Student: The target is the glutathione S-transferase GstA from Enterobacteriaceae, and the binder is an 80-residue minibinder.
Target sequence: MASRIASCWPPTGSIARYKTLEWMNYIATELHKGFTPLFRPDTPEEYKPTVRALLEKKLQYVNESLKDDQWICGPRFTIADAYLFTVLRWARAVKLNMEGLSHIDAYMQRMAERPAVAAALEAEGLK
Starting binder: SLEEEIRELVKEIIKMLKQVLDEEESEEVEEAVEEIFKVVSSGFGFSPGLKSAVKLALKILLGQIIEEKEEEKKKKKKKK

Modelled complex:
Amino acid sequence: MASRIASCWPPTGSIARYKTLEWMNYIATELHKGFTPLFRPDTPEEYKPTVRALLEKKLQYVNESLKDDQWICGPRFTIADAYLFTVLRWARAVKLNMEGLSHIDAYMQRMAERPAVAAALEAEGLK
Amino acid sequence: SLEEEIRELVKEIIKMLKQVLDEEESEEVEEAVEEIFKVVSSGFGFSPGLKSAVKLALKILLGQIIEEKEEEKKKKKKKK
């Protein structure tokens, strides 16, 4: 399956597909799940600083992973970027310390400048 | 239930994508959308945060696919 939607969903059996799935799982289990305590009403307030610190540490890993790449899986935009962008918006919404995460900062700008992303944000009433 | 709402959202997104894609492209898109849903739902159970994440991620995917389809048309029209 050479290229019908290959730019964002790489072919079965390819290294690019494998990398995309690995990042999808990392985003789900390390980032998305890591935010859950901040969104639950029953999380003790004294626990939230620990949750924030853990998330900030994982964002440092993401920042380093973006150092030499335009998109999270490399030179190609994939479904992992759609998911990562969504979760990274939560980091801003809950006001995590994002100081010094320059690669994420540039990445979020590159994502927001994509017409498809801008259209999705507008459709959801987000800015 | 929240699970039912999320599954219905996924169905609506797939339906929208099928309106702009041929049968083979539609099958690949369904695979991609189902993979997003599977991965996102695997570790969390169903929550309002999950619905929001799935919705935005899928709308971004939808827009990217449409953009690539339009770029394919432009390449065909530039053929000399």
The structures and the outcomes discussed here are all computed, not measured, so real binding could turn out differently. The first variant is G49S/L50A, at the start of binder helix 3. Gly49 only grazes the target's His32 and Trp90, and Leu50 only grazes His32. What happens?

Tutor: The modelled interaction gets much stronger, and this variant becomes the incumbent. Ser49 now hydrogen-bonds to His32 and packs against Phe39, while Ala50 still just brushes His32. A likely reason is that serine brings a small polar group to a histidine that glycine could not engage. The two substitutions came together, so neither can take the credit alone.

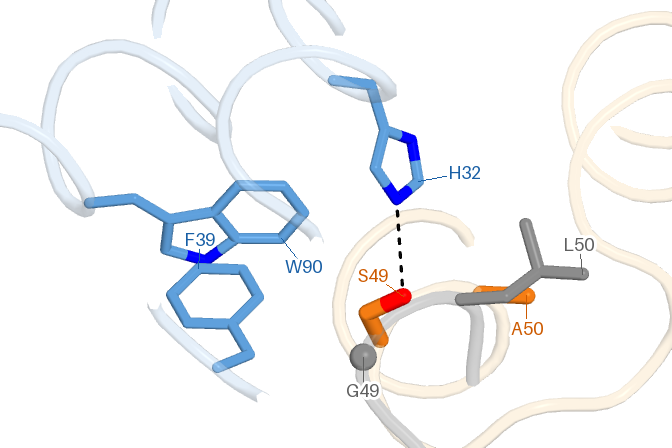
G49S/L50A beside target residues His32, Phe39 and Trp90, with the old side chains gray, the new ones orange and the target's residues blue. Only one of the repeated predictions is pictured each time, with dashes for its possible hydrogen bonds; the text goes by what most predictions agree on, which may be fewer bonds.

Student: Next is E67D, further along helix 3. Glu67 packs against the target's Ala116. Does one carbon less matter?

Tutor: Hardly at all: the calculation rates the two about equal, and the incumbent stays. Asp67 makes only light contact with Pro115 and Ala116, and the binder's Val29 and Ile65 both lose their packing on Ile5. The charge is kept and the side chain is merely shorter, which may be why so little changes.

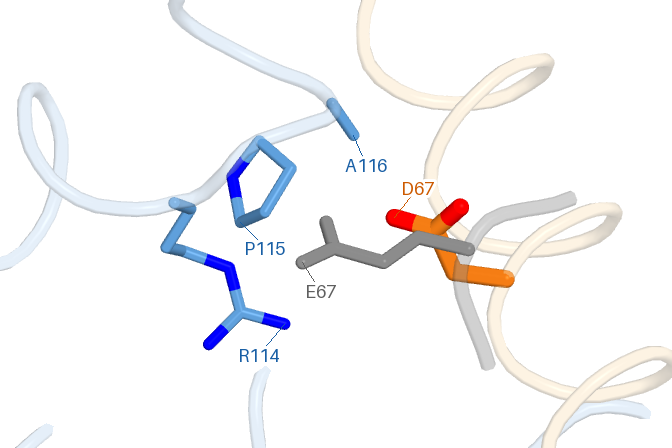
E67D beside target residues Arg114, Pro115 and Ala116.

Student: Now K55L/G63P, both in helix 3. Lys55 packs on the target's Glu124 and forms a salt bridge with it; Gly63 lightly touches Ala116.

Tutor: This one is strongly disfavored by the calculation, so the incumbent is unchanged. The model no longer places the binder reliably, which leaves no new contacts to interpret. Leucine cannot pair with Glu124's charge, and proline tends to disrupt helices. Either could plausibly be responsible, and nothing here separates them.

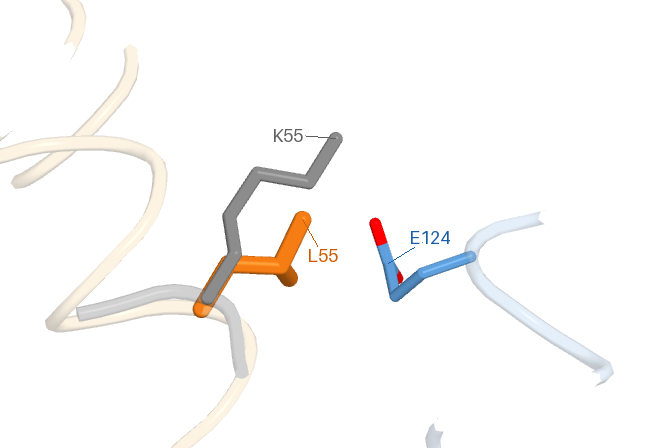
K55L beside target residue Glu124.

Student: What about A32N/E67I? Ala32, in helix 2, packs on the target's Trp9, and Glu67 packs on Ala116.

Tutor: The modelled interaction gets weaker, and the incumbent holds. Yet Asn32 keeps Trp9 and adds packing and a hydrogen bond to Arg17, and Ile67 reaches both Pro115 and Ala116. Around Trp9 the neighbors trade places: binder residues Val29 and Val33 now pack there, while Glu31 and Glu35 let go. These contacts don't explain the drop, and the pair can't be split.

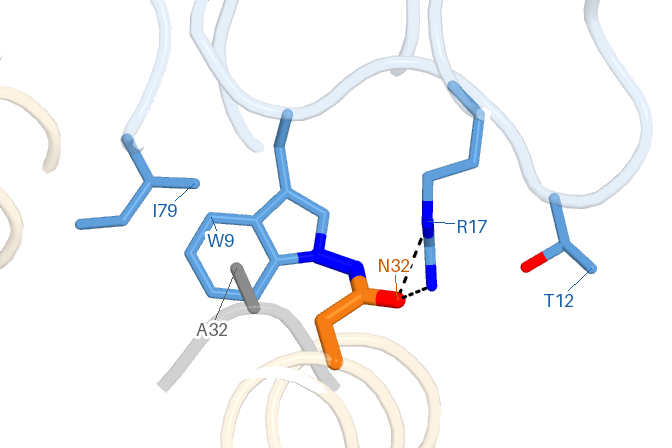
A32N beside target residues Trp9, Thr12, Arg17 and Ile79.

Student: The next variant is E25N/V40P, both in helix 2. Glu25 packs on the target's Ile5 and Val40 on its Tyr83.

Tutor: It is strongly disfavored by the calculation, and the incumbent remains. Asn25 still packs on Ile5, but Pro40 loses Tyr83 and only grazes His32. Nearby, the binder's Val39 shifts from Met24 to His32, and Phe44 loses Ala28. Proline's poor fit within a helix is a reasonable suspect, though the pairing leaves that unproven.

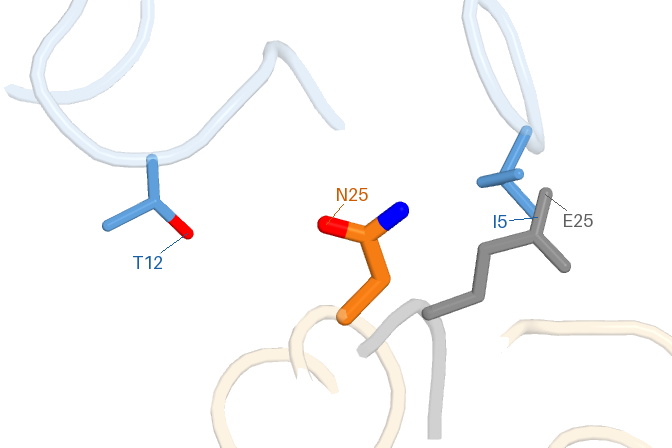
E25N beside target residues Ile5 and Thr12, with the old binder laid onto the new pose.

Student: Consider S49F/E67M in helix 3. Ser49 hydrogen-bonds to the target's His32 and packs on Phe39; Glu67 packs on Ala116. Could an aromatic do better among aromatics?

Tutor: Not in this combination: the modelled interaction gets weaker, and the incumbent is kept. Phe49 does pack on Phe39 and Trp90, and Met67 covers Pro115 and Ala116. What disappears is the hydrogen bond to His32, which phenylalanine's side chain cannot make. That loss may matter more than the added greasy contact, but E67M could also contribute.

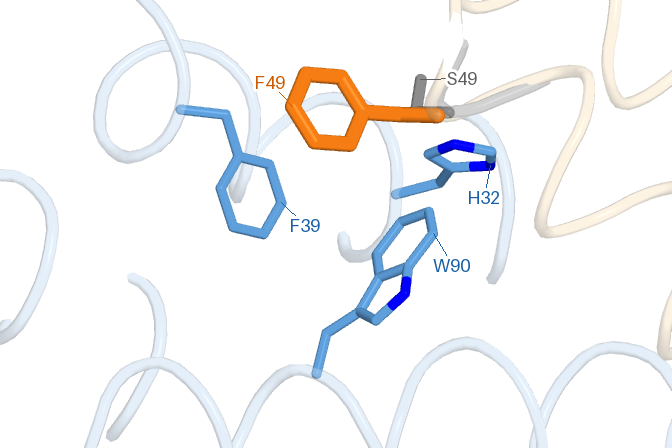
S49F beside target residues His32, Phe39 and Trp90.

Student: A single substitution now: A50R. Ala50 sits in helix 3 and just brushes the target's His32.

Tutor: The modelled interaction gets much weaker, so the incumbent stays put. Arg50 packs on His32, but the binder's Phe44 loses its own contact with that histidine, and Ile36 loses Met24. The likely problem is size: a long side chain seems to crowd a spot where alanine fits. With only one substitution, the effect belongs to position 50.

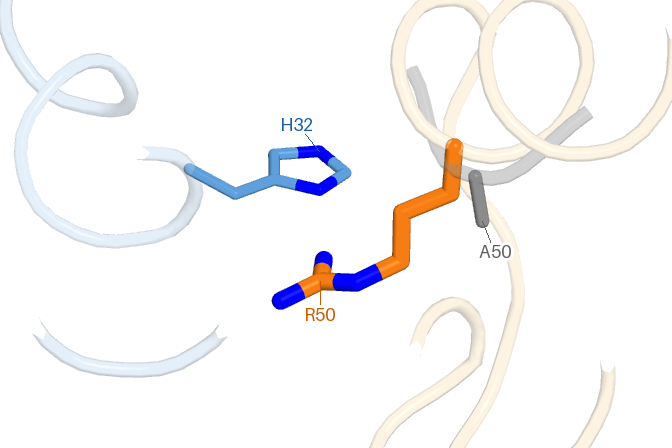
A50R beside target residue His32.

Student: How about A50H/A53L? Ala50 is as before, and Ala53, one turn further along helix 3, packs on the target's Trp90.

Tutor: Again the calculation disfavors it heavily, and the incumbent is unchanged. Leu53 gathers many contacts, with His32, Tyr83, Thr86, Val87 and Trp90, while His50 still barely meets His32. Meanwhile Ser49 loses both His32 and Phe39, and the binder's Ala57 loses Ala82. Bulk here may push better-placed neighbors away, though which substitution does more harm is unknown.

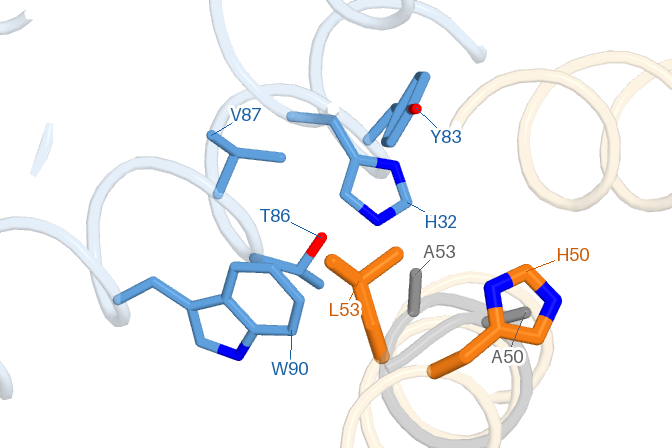
A50H/A53L beside target residues His32, Tyr83, Thr86, Val87 and Trp90.

Student: Then L56F/A57R in helix 3. Leu56 packs on the target's Thr86, Ala120, Leu121 and Leu126, and Ala57 packs on Ala82.

Tutor: The modelled interaction gets far weaker, and the incumbent survives. No trustworthy placement of the binder comes out, so the new side chains' contacts can't be read. Both replacements are larger, and arginine also brings charge to a spot where alanine met alanine. Poor fit is a fair guess, but the blame can't be divided.

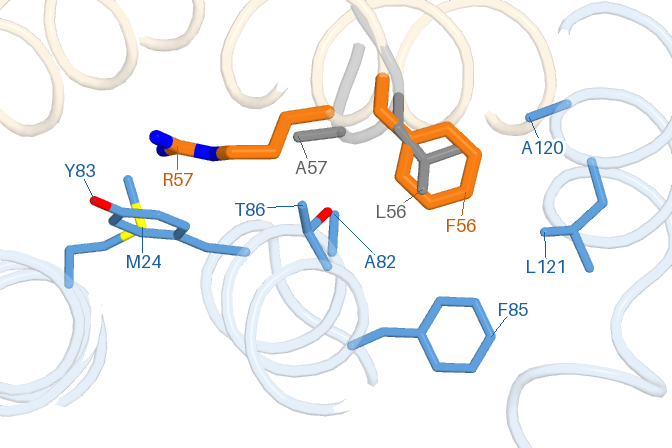
L56F/A57R beside target residues Met24, Ala82, Tyr83, Phe85, Thr86, Ala120 and Leu121.

Student: Position 57 again, alone this time: A57T. Ala57 still packs on the target's Ala82.

Tutor: This is favored by the calculation, and it becomes the new incumbent. Thr57 keeps Ala82, adds packing on Tyr83 and hydrogen-bonds to Thr86. Elsewhere, the binder's Ile65 gains Ala6, and Glu35 lets go of Ile79. Threonine is only modestly larger than alanine and carries both a methyl and a hydroxyl group, which probably suits this mixed surface.

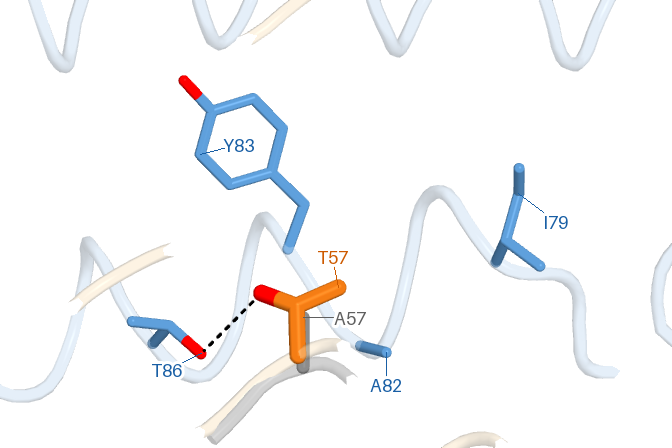
A57T beside target residues Ile79, Ala82, Tyr83 and Thr86.

Student: Next, E28Q in helix 2. Glu28 hydrogen-bonds to the target's Ser3. Does losing the negative charge matter?

Tutor: Apparently not: the modelled interaction is practically unchanged, and the incumbent stays. Gln28 touches Ser3, Arg4, Ile5 and Trp9 only lightly, without the hydrogen bond, and the binder's Ile65 loses Ala6. Glutamine is close to glutamate in size and still polar, so perhaps little was at stake here.

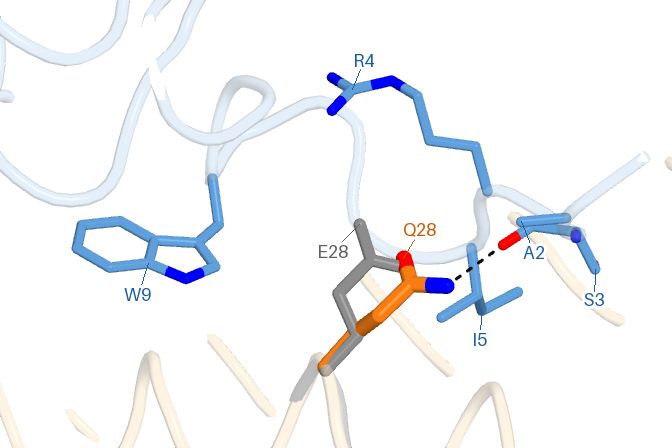
E28Q beside target residues Ala2, Ser3, Arg4, Ile5 and Trp9.

Student: E25K/S49A pairs helix 2 with helix 3. Glu25 packs on the target's Ile5; Ser49 hydrogen-bonds to His32 and packs on Phe39 and Trp90.

Tutor: The modelled interaction gets weaker, and the incumbent is retained. Lys25 still packs on Ile5, and Ala49 still packs on Phe39 and Trp90, but the hydrogen bond to His32 is gone. Its loss is a plausible cause, since alanine has no polar group to offer. The charge reversal at position 25 may share the blame.

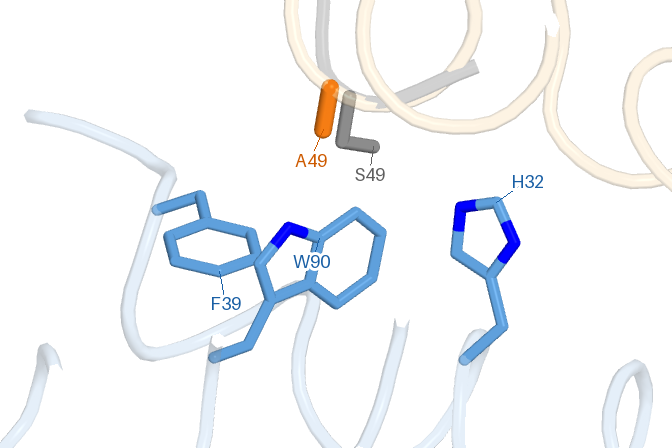
S49A beside target residues His32, Phe39 and Trp90.

Student: What of E24K/E68L? Glu24, in helix 2, forms a salt bridge with the target's Arg4. Glu68, near the end of helix 3, packs on Ile5 and hydrogen-bonds to Ser7.

Tutor: The calculation sees no real difference, so the incumbent stands. Lys24 has no steady contact with the target, as might be expected of a positive charge near Arg4. Leu68 trades its hydrogen bond for packing on Arg4 and Ile5. Losing two polar links at so little predicted cost suggests that this edge contributes modestly.

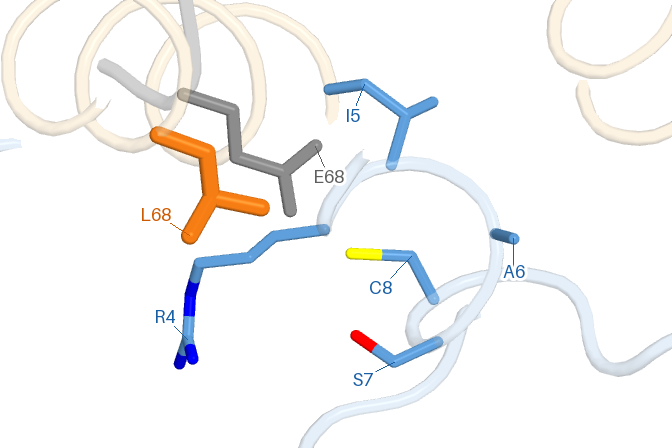
E68L beside target residues Arg4, Ile5, Ala6, Ser7 and Cys8.

Student: V40I is a single substitution in helix 2, where Val40 packs on the target's Tyr83.

Tutor: The modelled interaction gets stronger, and V40I joins the incumbent. Ile40 packs on the same Tyr83. Around it, the binder's Glu35 gains a salt bridge with Arg17, and Ile36 moves from Met24 to Trp9. The extra carbon probably fills the greasy space beside Tyr83 a little better.

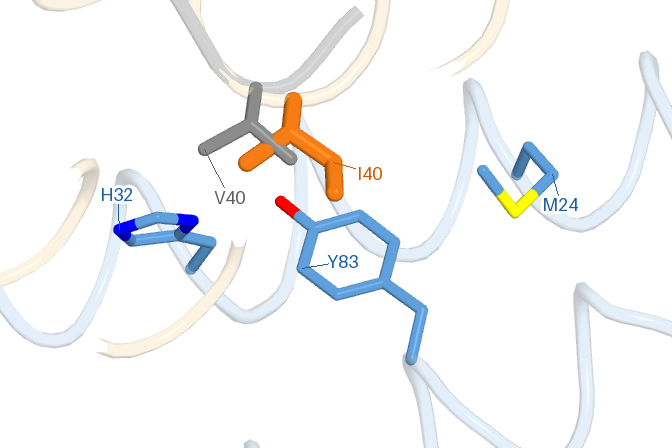
V40I beside target residues Met24, His32 and Tyr83.

Student: Now F44N/K59R. Phe44, at the end of helix 2, packs on the target's His32 and Lys33. Lys59, in helix 3, packs on Glu124 and forms a salt bridge with it.

Tutor: The pair is favored by the calculation and becomes the incumbent. Asn44's side chain hydrogen-bonds to His32 and to the backbone of Ala28 and Lys33, while still packing on His32 and Lys33. Arg59 keeps the salt bridge and also packs on Ala120 and Ala123. Asparagine's polarity probably suits this part of the target, but the gain belongs to the pair.

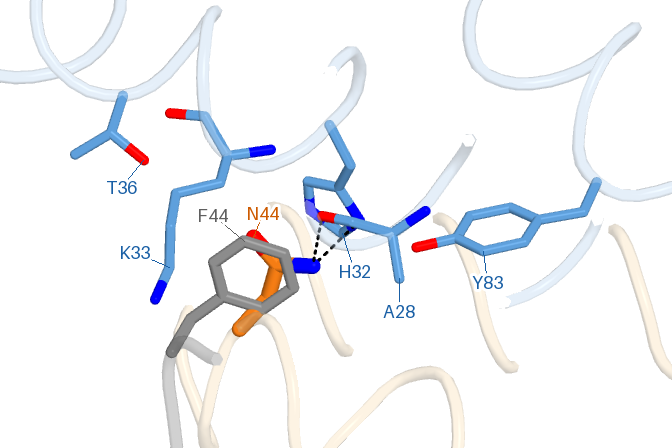
F44N beside target residues Ala28, His32, Lys33, Thr36 and Tyr83.

Student: I65Y puts an aromatic late in helix 3, where Ile65 packs on the target's Ala6.

Tutor: It comes out level with the incumbent, which therefore stays. Tyr65 packs on Cys8 instead of Ala6. In helix 2, Glu28 and Val29 lose Ile5, and the salt bridge to Arg17 passes from Glu35 to Glu31. One set of contacts seems to replace another, with no clear predicted benefit.

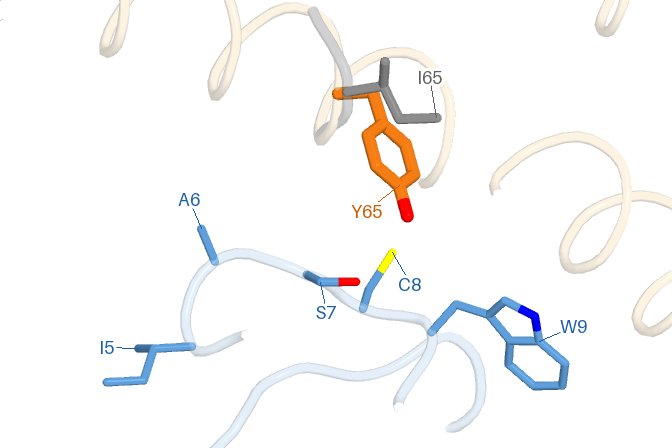
I65Y beside target residues Ile5, Ala6, Ser7, Cys8 and Trp9.

Student: L56K places a charge in helix 3, where Leu56 packs on the target's Thr86, Ala120, Leu121 and Leu126.

Tutor: Surprisingly, the modelled interaction barely moves, and the incumbent is kept. Lys56 gives up the three greasy neighbors but keeps Thr86 and forms a salt bridge with Glu124. The binder's Lys55 loses its own salt bridge to that same glutamate. The new charge pairing may roughly offset what is lost.

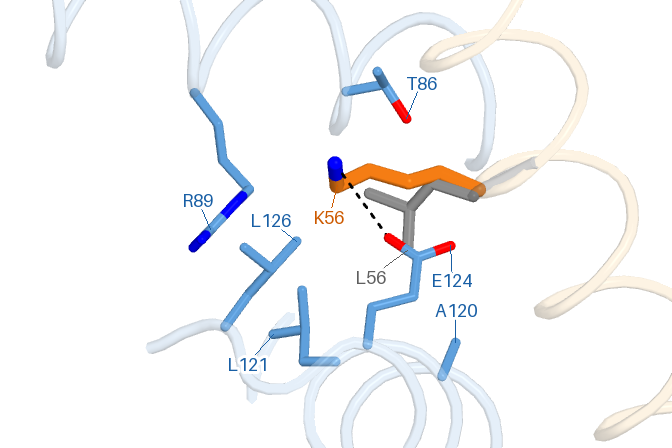
L56K beside target residues Thr86, Arg89, Ala120, Leu121, Glu124 and Leu126.

Student: And K55R/Q64W, both in helix 3? Lys55 packs on and salt-bridges the target's Glu124; Gln64 packs on Cys8 and Ala116 and hydrogen-bonds to Arg114.

Tutor: No meaningful change is predicted, so the incumbent remains. Arg55 repeats the lysine's contacts, as its matching charge would suggest. Trp64 packs on Trp71, Phe77 and Arg114, but the hydrogen bond is lost. In helix 2, Glu35 loses its salt bridge with Arg17 and Ile36 loses Trp9, so gains and losses may cancel.

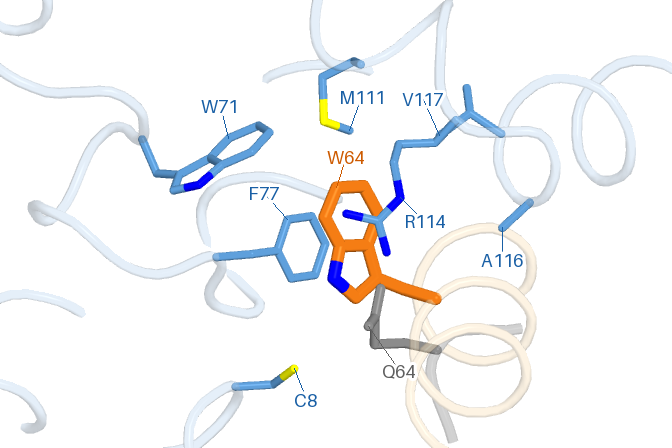
Q64W beside target residues Cys8, Trp71, Phe77, Met111, Arg114, Ala116 and Val117.

Student: Then V29G/N44Q, both in helix 2. Val29 packs on the target's Ile5. Asn44 hydrogen-bonds to His32 and to the backbone of Ala28 and Lys33, and packs on His32 and Lys33.

Tutor: The calculation again finds the two nearly equal, and the incumbent stays. Gly29 only skims Ile5, though the binder's Leu21 and Ile65 now pack there. Gln44 keeps its hydrogen bonds to the backbone of Ala28 and Lys33 but loses the one to His32. Glutamine carries the same amide group, which may be why much of the contact survives.

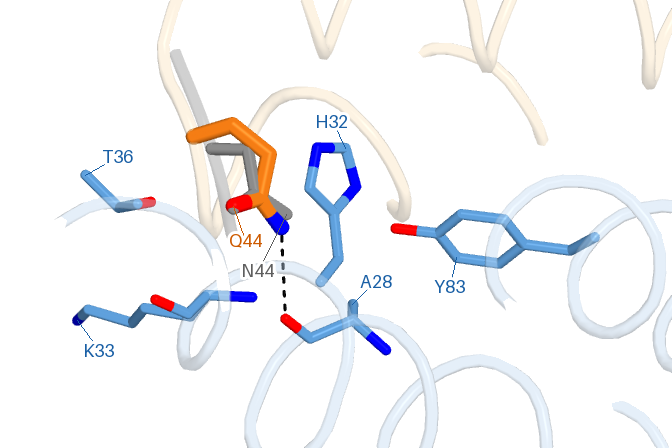
N44Q beside target residues Ala28, His32, Lys33 and Thr36, with Tyr83 nearby.

Student: Which design is the overall best?

Tutor: The incumbent formed by F44N/K59R, which also carries G49S, L50A, A57T and V40I. Its modelled interaction is much stronger than the starting binder's.
Best design: SLEEEIRELVKEIIKMLKQVLDEEESEEVEEAVEEIFKVISSGNGFSPSAKSAVKLTLRILLGQIIEEKEEEKKKKKKKK

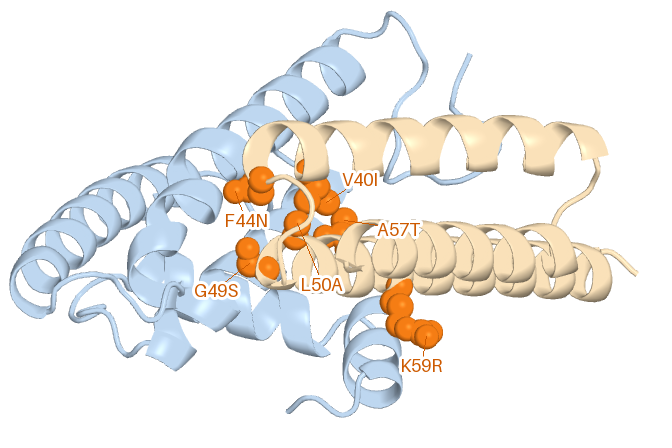
The whole final complex, with the target pale blue, the binder pale orange and the side chains that differ from the start shown as orange spheres.

Student: So what does this target want from a binder?

Tutor: The predictions favor a close fit at the center, with polar groups placed where the target can use them. Near His32, Phe39 and Trp90, they favor serine at position 49: both alanine and phenylalanine there came out weaker, though each had a partner substitution. Position 50 wants something small. Arginine alone was badly disfavored, and histidine fared no better in a pair. Keeping alanine at 53 looks prudent too, but leucine was tried only alongside that histidine.

Around Tyr83, isoleucine at 40 and threonine at 57 are the clearest single gains. Avoid proline at 40 and arginine at 57, with the caution that each was tested in a pair. At 44, an amide side chain suits His32 and the nearby backbone: asparagine arrived in a favored pair, and glutamine held level in another.

Glu124 calls for positive charge. Lysine or arginine serves at 55, and arginine at 59 belongs to a favored pair. Leucine at 55 was part of a failed pair, so it is a risk. Position 56 accepts leucine or lysine, while phenylalanine there remains doubtful.

The outer positions are more forgiving. Single changes at 28 and 65, and E67D, made little predicted difference; nor did the pairs that altered 24 with 68, or 29 with 44. Greasy residues at 67 appeared only in weaker pairs, so they have no support yet. Above all, more contacts did not reliably mean a stronger modelled interaction: A50H/A53L touched more of the target and still fell far behind.